A tryptophan, with its broad indole ring, is the very last residue in the chain of TusB, a sulfurtransferase complex subunit from Aeromonadaceae. This small protein is our target, and the binder is a nanobody (VHH) of 114 residues. All structures and binding outcomes here come from a prediction model, and none has been measured in the laboratory.

Target sequence: MLHIVQDSPFSHLTLDQALSYLGEQDQLLLMGDAVIAASTANGNDALTRLAGQQLLYVSLPDLEARGLKAQCGQAVDDAGLIALVAKQGSPLTW

Starting nanobody: QVQLQESGGGLVQAGGSLRLSCAASGSIGSNVFVGWYRQAPGKQREFVAISRSGSTAYAGSVKGRFTISRDNAKNTVYLQMNSLEPEDTAVYYCNVLLGSRWYWGQGTQVTVSA

Co-folded model of the target and the binder:
Amino acid sequence: MLHIVQDSPFSHLTLDQALSYLGEQDQLLLMGDAVIAASTANGNDALTRLAGQQLLYVSLPDLEARGLKAQCGQAVDDAGLIALVAKQGSPLTW
Amino acid sequence: QVQLQESGGGLVQAGGSLRLSCAASGSIGSNVFVGWYRQAPGKQREFVAISRSGSTAYAGSVKGRFTISRDNAKNTVYLQMNSLEPEDTAVYYCNVLLGSRWYWGQGTQVTVSA
């Protein structure tokens, strides 16, 4: 299952809530302000674990719009975002 | 909060064409995911087409025959369906990702007769 989080980790708990509900093979896509969570050097241990399992994706357009670079996870462009959503059918958003 | 209403479905003979419309009650920006899905009786809902910012993707079974498009001034998403086959028979649903939520329409029936 694909989970999508768009809210800032500094103003919302939606990322933490999504991480608590992930199944073993669930994928996480960070979009919008949530991309900030993947750009910190001392980031969330759960994000690092997901990235190591190739289950974490980060919106490249949202990173670039904010002048950020992903420290973990796979940055994906618009075509990659479309492919992820198309593949999963009914993503869960937080 | 947005409401979506599909229209344009109906009965058509194989080889025919239909254009589905999905009207949104509120504004849909160009950077919003919009998509079409379908569900045949006794089957799981399946992906048909999706679009965002000019990028599109299609299910392999409809590629080359179906085209997703949108008119942002009318807050409407379209699905042009050409060369229809009986296997395309299903209830067709549009959806959009607004904010952090997917919104779905109630569906429109497409029936393709041999």
């Amino acid at each position: 299952m694909l989970h999508i989080v768009q809210d800032s980790p500094f103003s919302h708990l939606t990322l933490d809530q999504a991480l608590s509900y992930l199944g073993e093979q669930d994928q996480l896509l960070l979009m919008g302000d949530a991309v900030i969570a993947a750009s910190t050097a001392n980031g969330n241990d759960a994000l690092t674990r997901l990235a190591g399992q190739q289950l974490l994706y980060v919106s490249l357009p949202d990173l670039e719009a904010r002048g950020l670079k992903a420290q973990c996870g796979q940055a994906v462009d618009d075509a990659g975002l479309i492919a992820l959503v198309a593949k999963q059918g009914s993503p869960l958003t937080w | 909060q947005v409401q979506l209403q599909e229209s344009g479905g109906g009965l058509v003979q194989a080889g025919g064409s239909l254009r589905l419309s999905c009207a949104a009650s509120g504004s849909i920006g160009s950077n919003v995911f919009v998509g079409w899905y379908r569900q045949a009786p006794g089957k799981q809902r399946e992906f048909v087409a999706i679009s965002r910012s000019g990028s599109t993707a299609y299910a392999g079974s409809v590629k080359g025959r179906f085209t997703i498009s949108r008119d942002n001034a009318k807050n409407t998403v379209y699905l042009q369906m050409n060369s229809l086959e009986p296997e395309d028979t299903a209830v067709y649903y549009c959806n959009v990702l607004l904010g952090s939520r997917w919104y779905w329409g109630q569906g429109t029936q497409v029936t393709v007769s041999a």

Numbering runs sequentially along each chain and follows no antibody scheme. Each mutant is built from, and compared with, the parent sequence, meaning the best design up to that point. At the outset this is the starting nanobody, which the model cannot place on TusB with confidence.

## Mutant 1: V32N, S55A, A57D and W102F

With V32N in CDR1, S55A and A57D in CDR2, and W102F in CDR3, predicted binding is about the same. Neither the parent nor the mutant settles into a reliable position on the target, so there are no contacts to compare and little to learn about any one substitution. The parent sequence stays as it is.

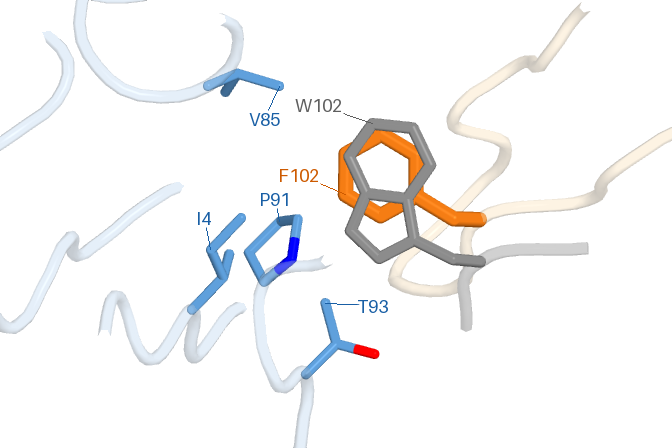
W102F near target Ile4, Val85, Pro91 and Thr93, with the old side chain in gray, the new one in orange and target residues in blue. The close-ups each come from a single predicted structure, whose polar contacts are dashed; a bond that most other predictions lack is treated as absent in the text.

## Mutant 2: S53R

The CDR2 substitution S53R leaves the ranking essentially unchanged. Where the serine had no dependable placement, the arginine lies against Asp78, on a target helix, and forms a salt bridge with it. The charges are complementary, but this pairing brings no clear gain here, and the substitution is not kept.

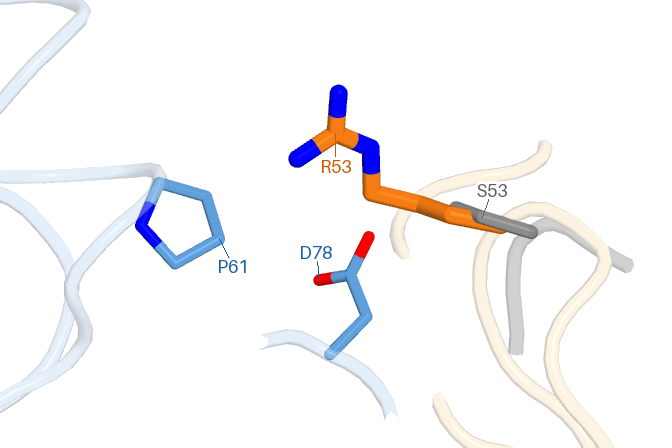
S53R with target Pro61 and Asp78.

## Mutant 3: R52K

R52K, also in CDR2, is predicted to improve binding. The complex now has a defined arrangement, in which the binder's Lys52 forms a salt bridge with target Asp78 and rests against Leu81 and Ile82 on the same helix. Since arginine is positive too, the difference is probably one of shape: the slimmer lysine may fit better along these nonpolar residues while its tip reaches the carboxylate. This mutant becomes the parent sequence.

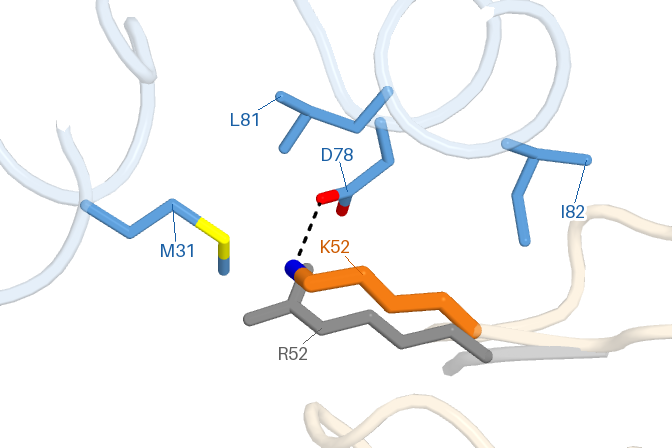
R52K among target Met31, Asp78, Leu81 and Ile82.

## Mutant 4: F33M, I50V, S55D and L97W

Combining F33M, I50V, S55D and L97W makes predicted binding much weaker. In the parent, Phe33 of CDR1 sits against target Met31, Leu81, Ile82 and Val85, and Ile50 of CDR2 shares Ile82 and Val85. The binder's Ser55 lies against Asp78, and Leu97 of CDR3 meets Ile4 and Thr93. The mutant has no reliable placement. It reshapes nonpolar contacts and puts an acid beside an acid all at once, so we cannot single out a cause, and none of it is kept.

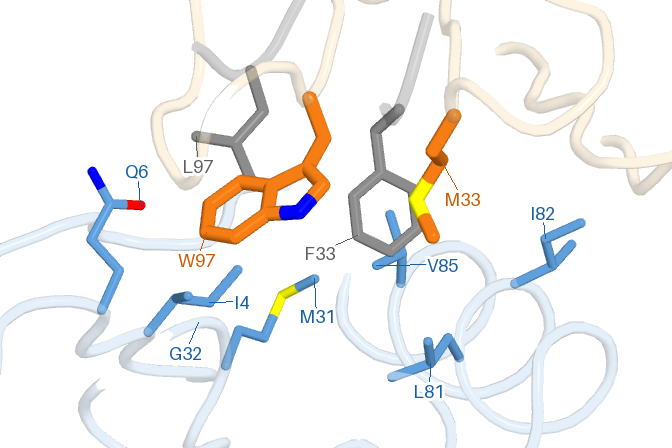
F33M and L97W with target residues including Ile4, Met31, Leu81, Ile82 and Val85.

## Mutant 5: S53N

With S53N, the design ranks about level with the parent. The binder's Ser53 only grazes target Asp78, whereas the longer asparagine donates a hydrogen bond to it. An exposed hydrogen bond often does little more than replace one to water, which may be the case here. Ser53 stays.

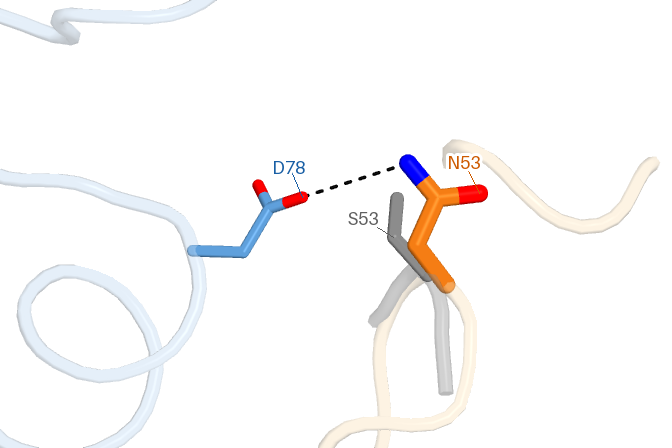
S53N beside target Asp78.

## Mutant 6: S51F

S51F in CDR2 has little effect on predicted binding. The large phenylalanine makes only the same glancing contact with target Ile82 as the serine, and the binder's Lys52 loses its contact with Leu81. The added nonpolar surface apparently finds little to cover, and the parent sequence is unchanged.

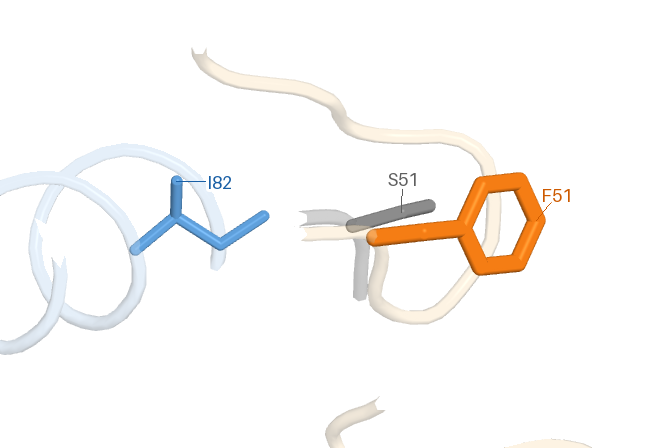
S51F near target Ile82.

## Mutant 7: L97T

The CDR3 substitution L97T ranks lower. The binder's Leu97 lies against Ile4, on a target strand, and Thr93, near the target's C-terminus; with threonine, the model is no longer sure where the nanobody sits. A shorter, more polar side chain probably cannot supply the same nonpolar contact. Leucine is retained.

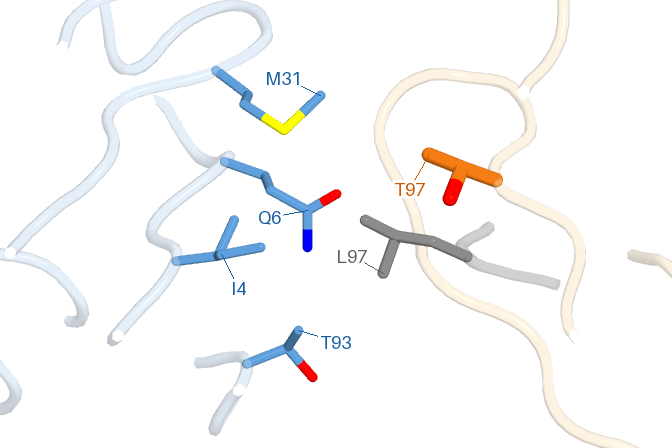
L97T with target Ile4, Gln6, Met31 and Thr93.

## Mutant 8: F33K

Predicted binding is far weaker with F33K. The parent's ring covers the hydrophobic patch of target Met31, Leu81, Ile82 and Val85, and the lysine mutant cannot be placed with confidence. Lysine would lose the ring's flat surface and bring a charge among residues that cannot compensate for it, a likely reason for the drop. It is discarded.

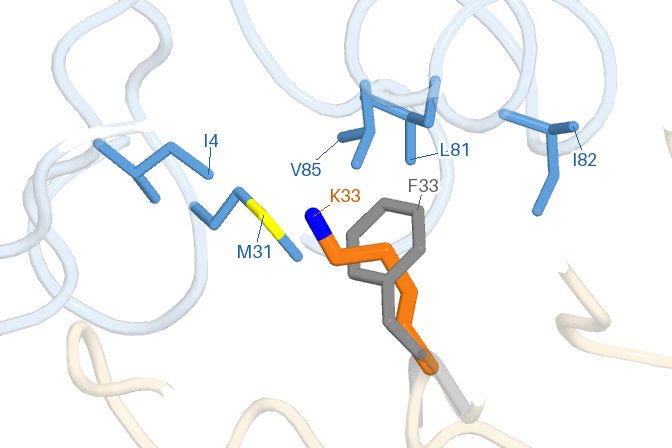
F33K laid onto the parent's pose, with target Ile4, Met31, Leu81, Ile82 and Val85.

## Mutant 9: S100K

S100K in CDR3 is predicted to improve binding greatly. The binder's Ser100 already makes a backbone hydrogen bond to target Thr93 and lies against the terminal Trp94. Lysine keeps both interactions and adds a salt bridge to Asp7, in a target loop. Its length and charge seem well suited to reaching this acid without disturbing the backbone, outweighing the loss of contact between the binder's Lys52 and Ile82. The parent sequence now carries R52K and S100K.

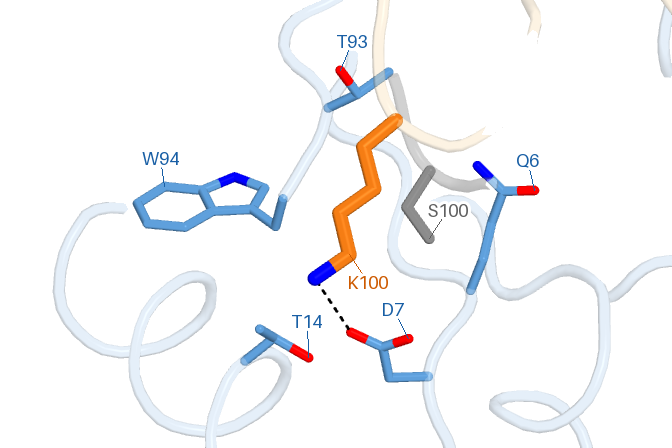
S100K with target Gln6, Asp7, Thr14, Thr93 and Trp94.

## Mutant 10: S53T, S55A, L97T and K100R

Together, S53T, S55A, L97T and K100R rank far lower, and the complex loses its defined arrangement. In the parent, Ser53 and Ser55 border target Asp78, Leu97 lightly brushes Ile4, Gln6 and Thr93, and Lys100 bridges to Asp7. L97T has already lowered the ranking alone and may contribute again. Arginine preserves the charge at position 100, but this mutant cannot tell us whether it would serve there. The set is dropped.

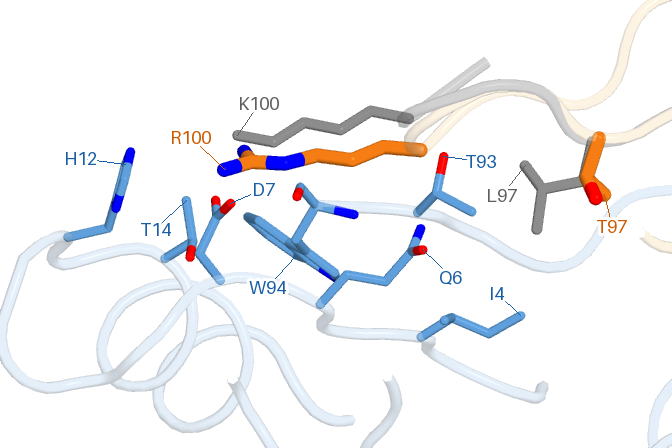
K100R and L97T laid onto the parent's pose, with target residues including Ile4, Asp7, Thr93 and Trp94.

## Mutant 11: S51M, S55F, K100Y and W102Q

The set S51M, S55F, K100Y and W102Q is predicted to impair binding severely, and leaves no trustworthy placement. Tyrosine cannot reproduce the salt bridge from the binder's Lys100 to target Asp7. Glutamine removes the indole of Trp102, which lies against target Val85, Ser90 and Pro91 and hydrogen bonds to the Pro91 backbone. Either loss could matter, as could the bulk replacing the serines near Ile82 and Asp78. The parent sequence stands.

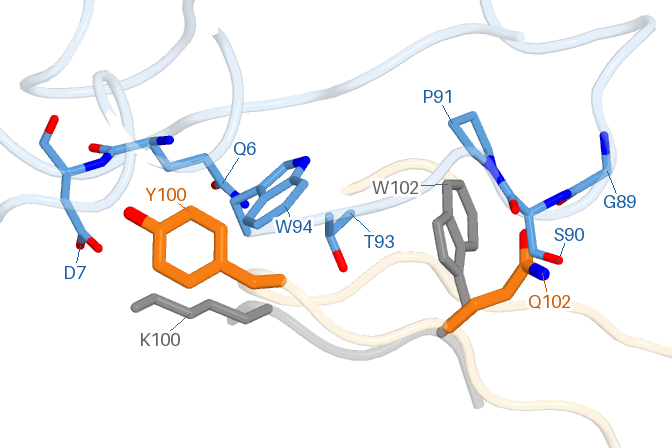
K100Y and W102Q laid onto the parent's pose, with target residues including Asp7, Ser90, Pro91 and Trp94.

## Mutant 12: F33Y

F33Y gives much weaker predicted binding. Only a hydroxyl is added to the binder's ring, yet its seat on target Met31, Leu81, Ile82 and Val85 gives way to an uncertain placement. The patch may have neither room nor a hydrogen bond partner for that group. Phenylalanine stays.

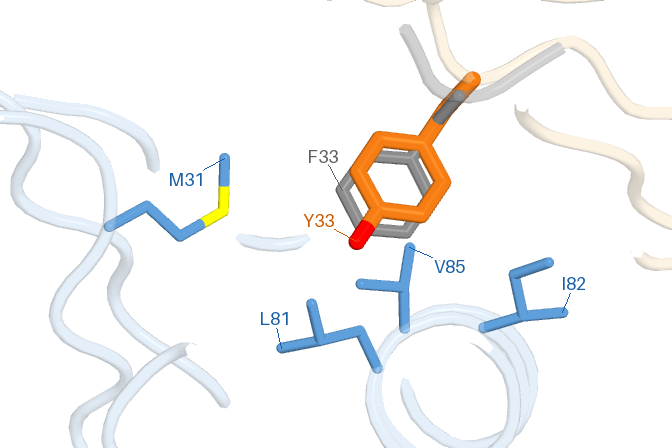
F33Y with target Met31, Leu81, Ile82 and Val85.

## Mutant 13: F33W

The F33W mutant ranks far below the parent. Tryptophan is aromatic and largely nonpolar, but the model finds no convincing arrangement to replace that of phenylalanine on the target's hydrophobic patch. The fused rings are plausibly too large for the space, and the substitution is set aside.

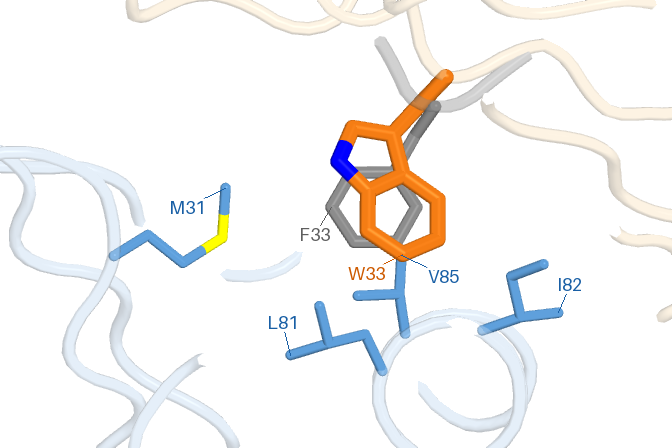
F33W with target Met31, Leu81, Ile82 and Val85.

## Mutant 14: F33L

F33L is predicted to impair binding sharply. Leucine still touches target Leu81 but loses Met31, Ile82 and Val85, and the binder's Lys52 also parts from Leu81. Hydrophobicity alone is evidently not enough. Taken with the lysine, tyrosine and tryptophan results, this suggests that the patch needs the size, flatness and nonpolar character of phenylalanine, which remains in place.

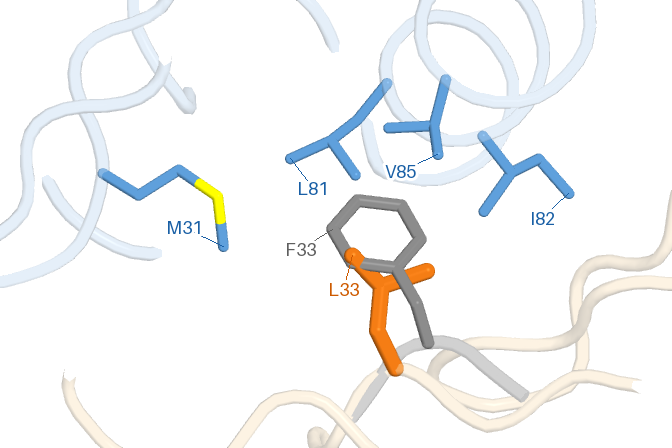
F33L with target Met31, Leu81, Ile82 and Val85.

## Mutant 15: S55D

With S55D alone, predicted binding is weaker. The binder's neutral Ser55 rests against target Asp78. Aspartate makes contact with Ala79 but brings its negative charge close to that of Asp78, and repulsion is the likely explanation. The substitution is not carried forward.

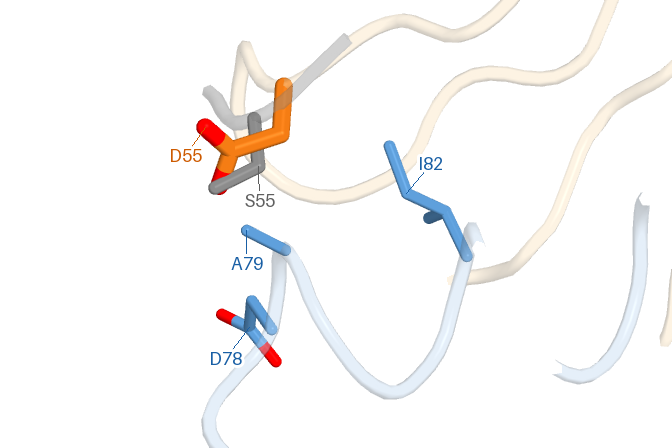
S55D with target Asp78, Ala79 and Ile82.

## Mutant 16: S53R, G54T, S55A and A57D

Changing CDR2 with S53R, G54T, S55A and A57D makes the design rank higher. Arg53 turns a marginal contact with target Asp78 into a salt bridge. Ala55 stays against Asp78 and Asp57 against Ile82, like the residues they replace, while position 54 has no lasting target contact before or after. Elsewhere, the binder's Leu97 settles against Thr93.

The salt bridge is a tempting explanation, but S53R alone made no clear difference in the starting nanobody, so the gain belongs to the group. All four substitutions enter the parent sequence.

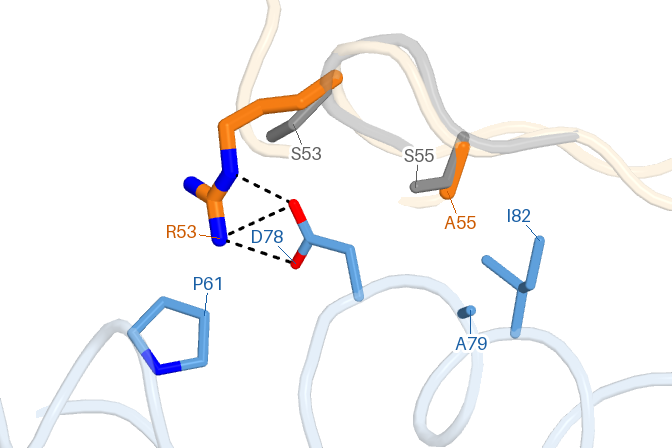
S55A and S53R with target Pro61, Asp78, Ala79 and Ile82.

## Mutant 17: L97E

Predicted binding becomes far weaker with L97E. Glutamate trades the leucine's contact with target Thr93 for a hydrogen bond to Gln6, and the binder's Trp102 gains one to Thr93. However, the backbone hydrogen bonds from binder Gly99 to Gln6 and from Lys100 to Thr93 disappear, as does the salt bridge between Lys52 and Asp78. A charge here seems to shift the wider interface. Like threonine, glutamate points to a need for a nonpolar residue, and Leu97 stays.

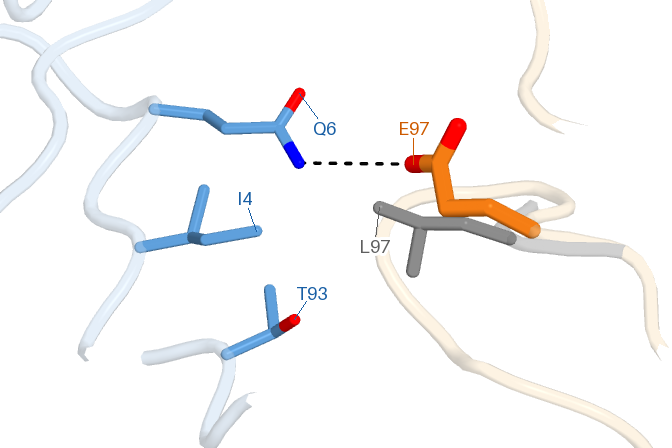
L97E with target Ile4, Gln6 and Thr93.

## Mutant 18: W102F

W102F by itself ranks lower than the parent. Phenylalanine keeps contact with target Val85 and Pro91 and picks up Thr93, but it loses Ser90 and has no ring NH to donate to the Pro91 backbone. The binder's Leu97 also leaves Thr93, and Lys100 loses a hydrogen bond to the Trp94 backbone. The indole appears both to grip the target and to steady the rest of CDR3, and it is retained.

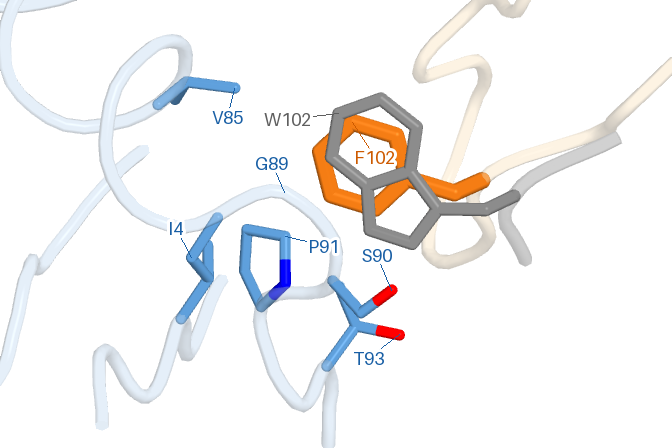
W102F with target residues including Val85, Ser90, Pro91 and Thr93.

## Mutant 19: F33N, I50Y, T56R and G99P

F33N, I50Y, T56R and G99P together are predicted to impair binding heavily, and the nanobody's placement becomes uncertain. Asparagine removes the ring from the target's hydrophobic patch, tyrosine adds bulk where Ile50 meets Ile82 and Val85, and arginine replaces a threonine that only skims Ile82. Proline restricts the backbone and lacks its NH, which could disrupt the hydrogen bond from binder Gly99 to target Gln6. The individual effects cannot be separated, and none of these substitutions is kept.

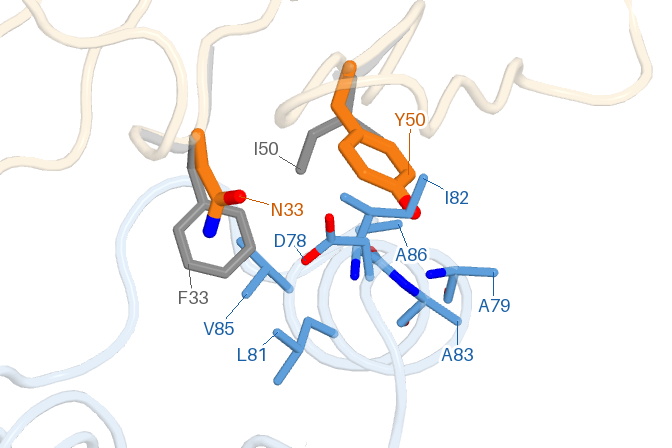
I50Y and F33N laid onto the parent's pose, with target residues including Leu81, Ile82, Val85 and Ala86.

## The resulting design

The best design overall is mutant 16, which carries R52K, S53R, G54T, S55A, A57D and S100K. It ranks far higher than the starting nanobody, and its interface is predicted with moderate confidence.

Final nanobody: QVQLQESGGGLVQAGGSLRLSCAASGSIGSNVFVGWYRQAPGKQREFVAISKRTATDYAGSVKGRFTISRDNAKNTVYLQMNSLEPEDTAVYYCNVLLGKRWYWGQGTQVTVSA

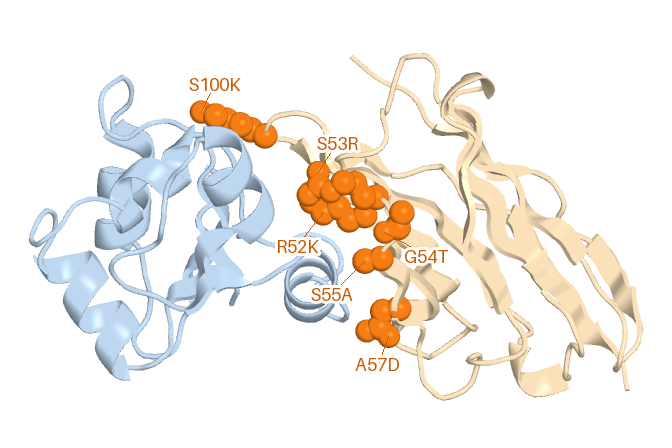
The whole final complex, with the target in pale blue, the binder in pale orange and side chains that differ from the start as orange spheres.

## What TusB wants from a binder

The predictions favor a nonpolar center with positive charges on either side. At the center, binder Phe33 covers target Met31, Leu81, Ile82 and Val85, with Ile50 alongside. Every replacement tried at position 33 ranks far lower, even close relatives of phenylalanine.

On one side, target Asp78 favors lysine at binder position 52 over arginine. Arg53 and a small, neutral residue at 55 fit the best design, though their separate benefits are unproven. On the other side, Lys100 reaches target Asp7 while lying against Trp94, the largest predicted gain from a single substitution.

Along the target's C-terminal stretch, the predictions favor a nonpolar leucine at binder position 97 and a tryptophan at 102 that can hydrogen bond to the Pro91 backbone. The model also shows binder Gly99 bonding to Gln6, Asn95 bonding to the Gly89 backbone, and the framework residues Tyr37, Phe47 and Trp104 resting on Ala86 or Gly89, though none of these is tested alone.

The changes to avoid are altering the ring at 33, placing an acid at 55 beside Asp78, making 97 polar or charged, and giving up the indole at 102.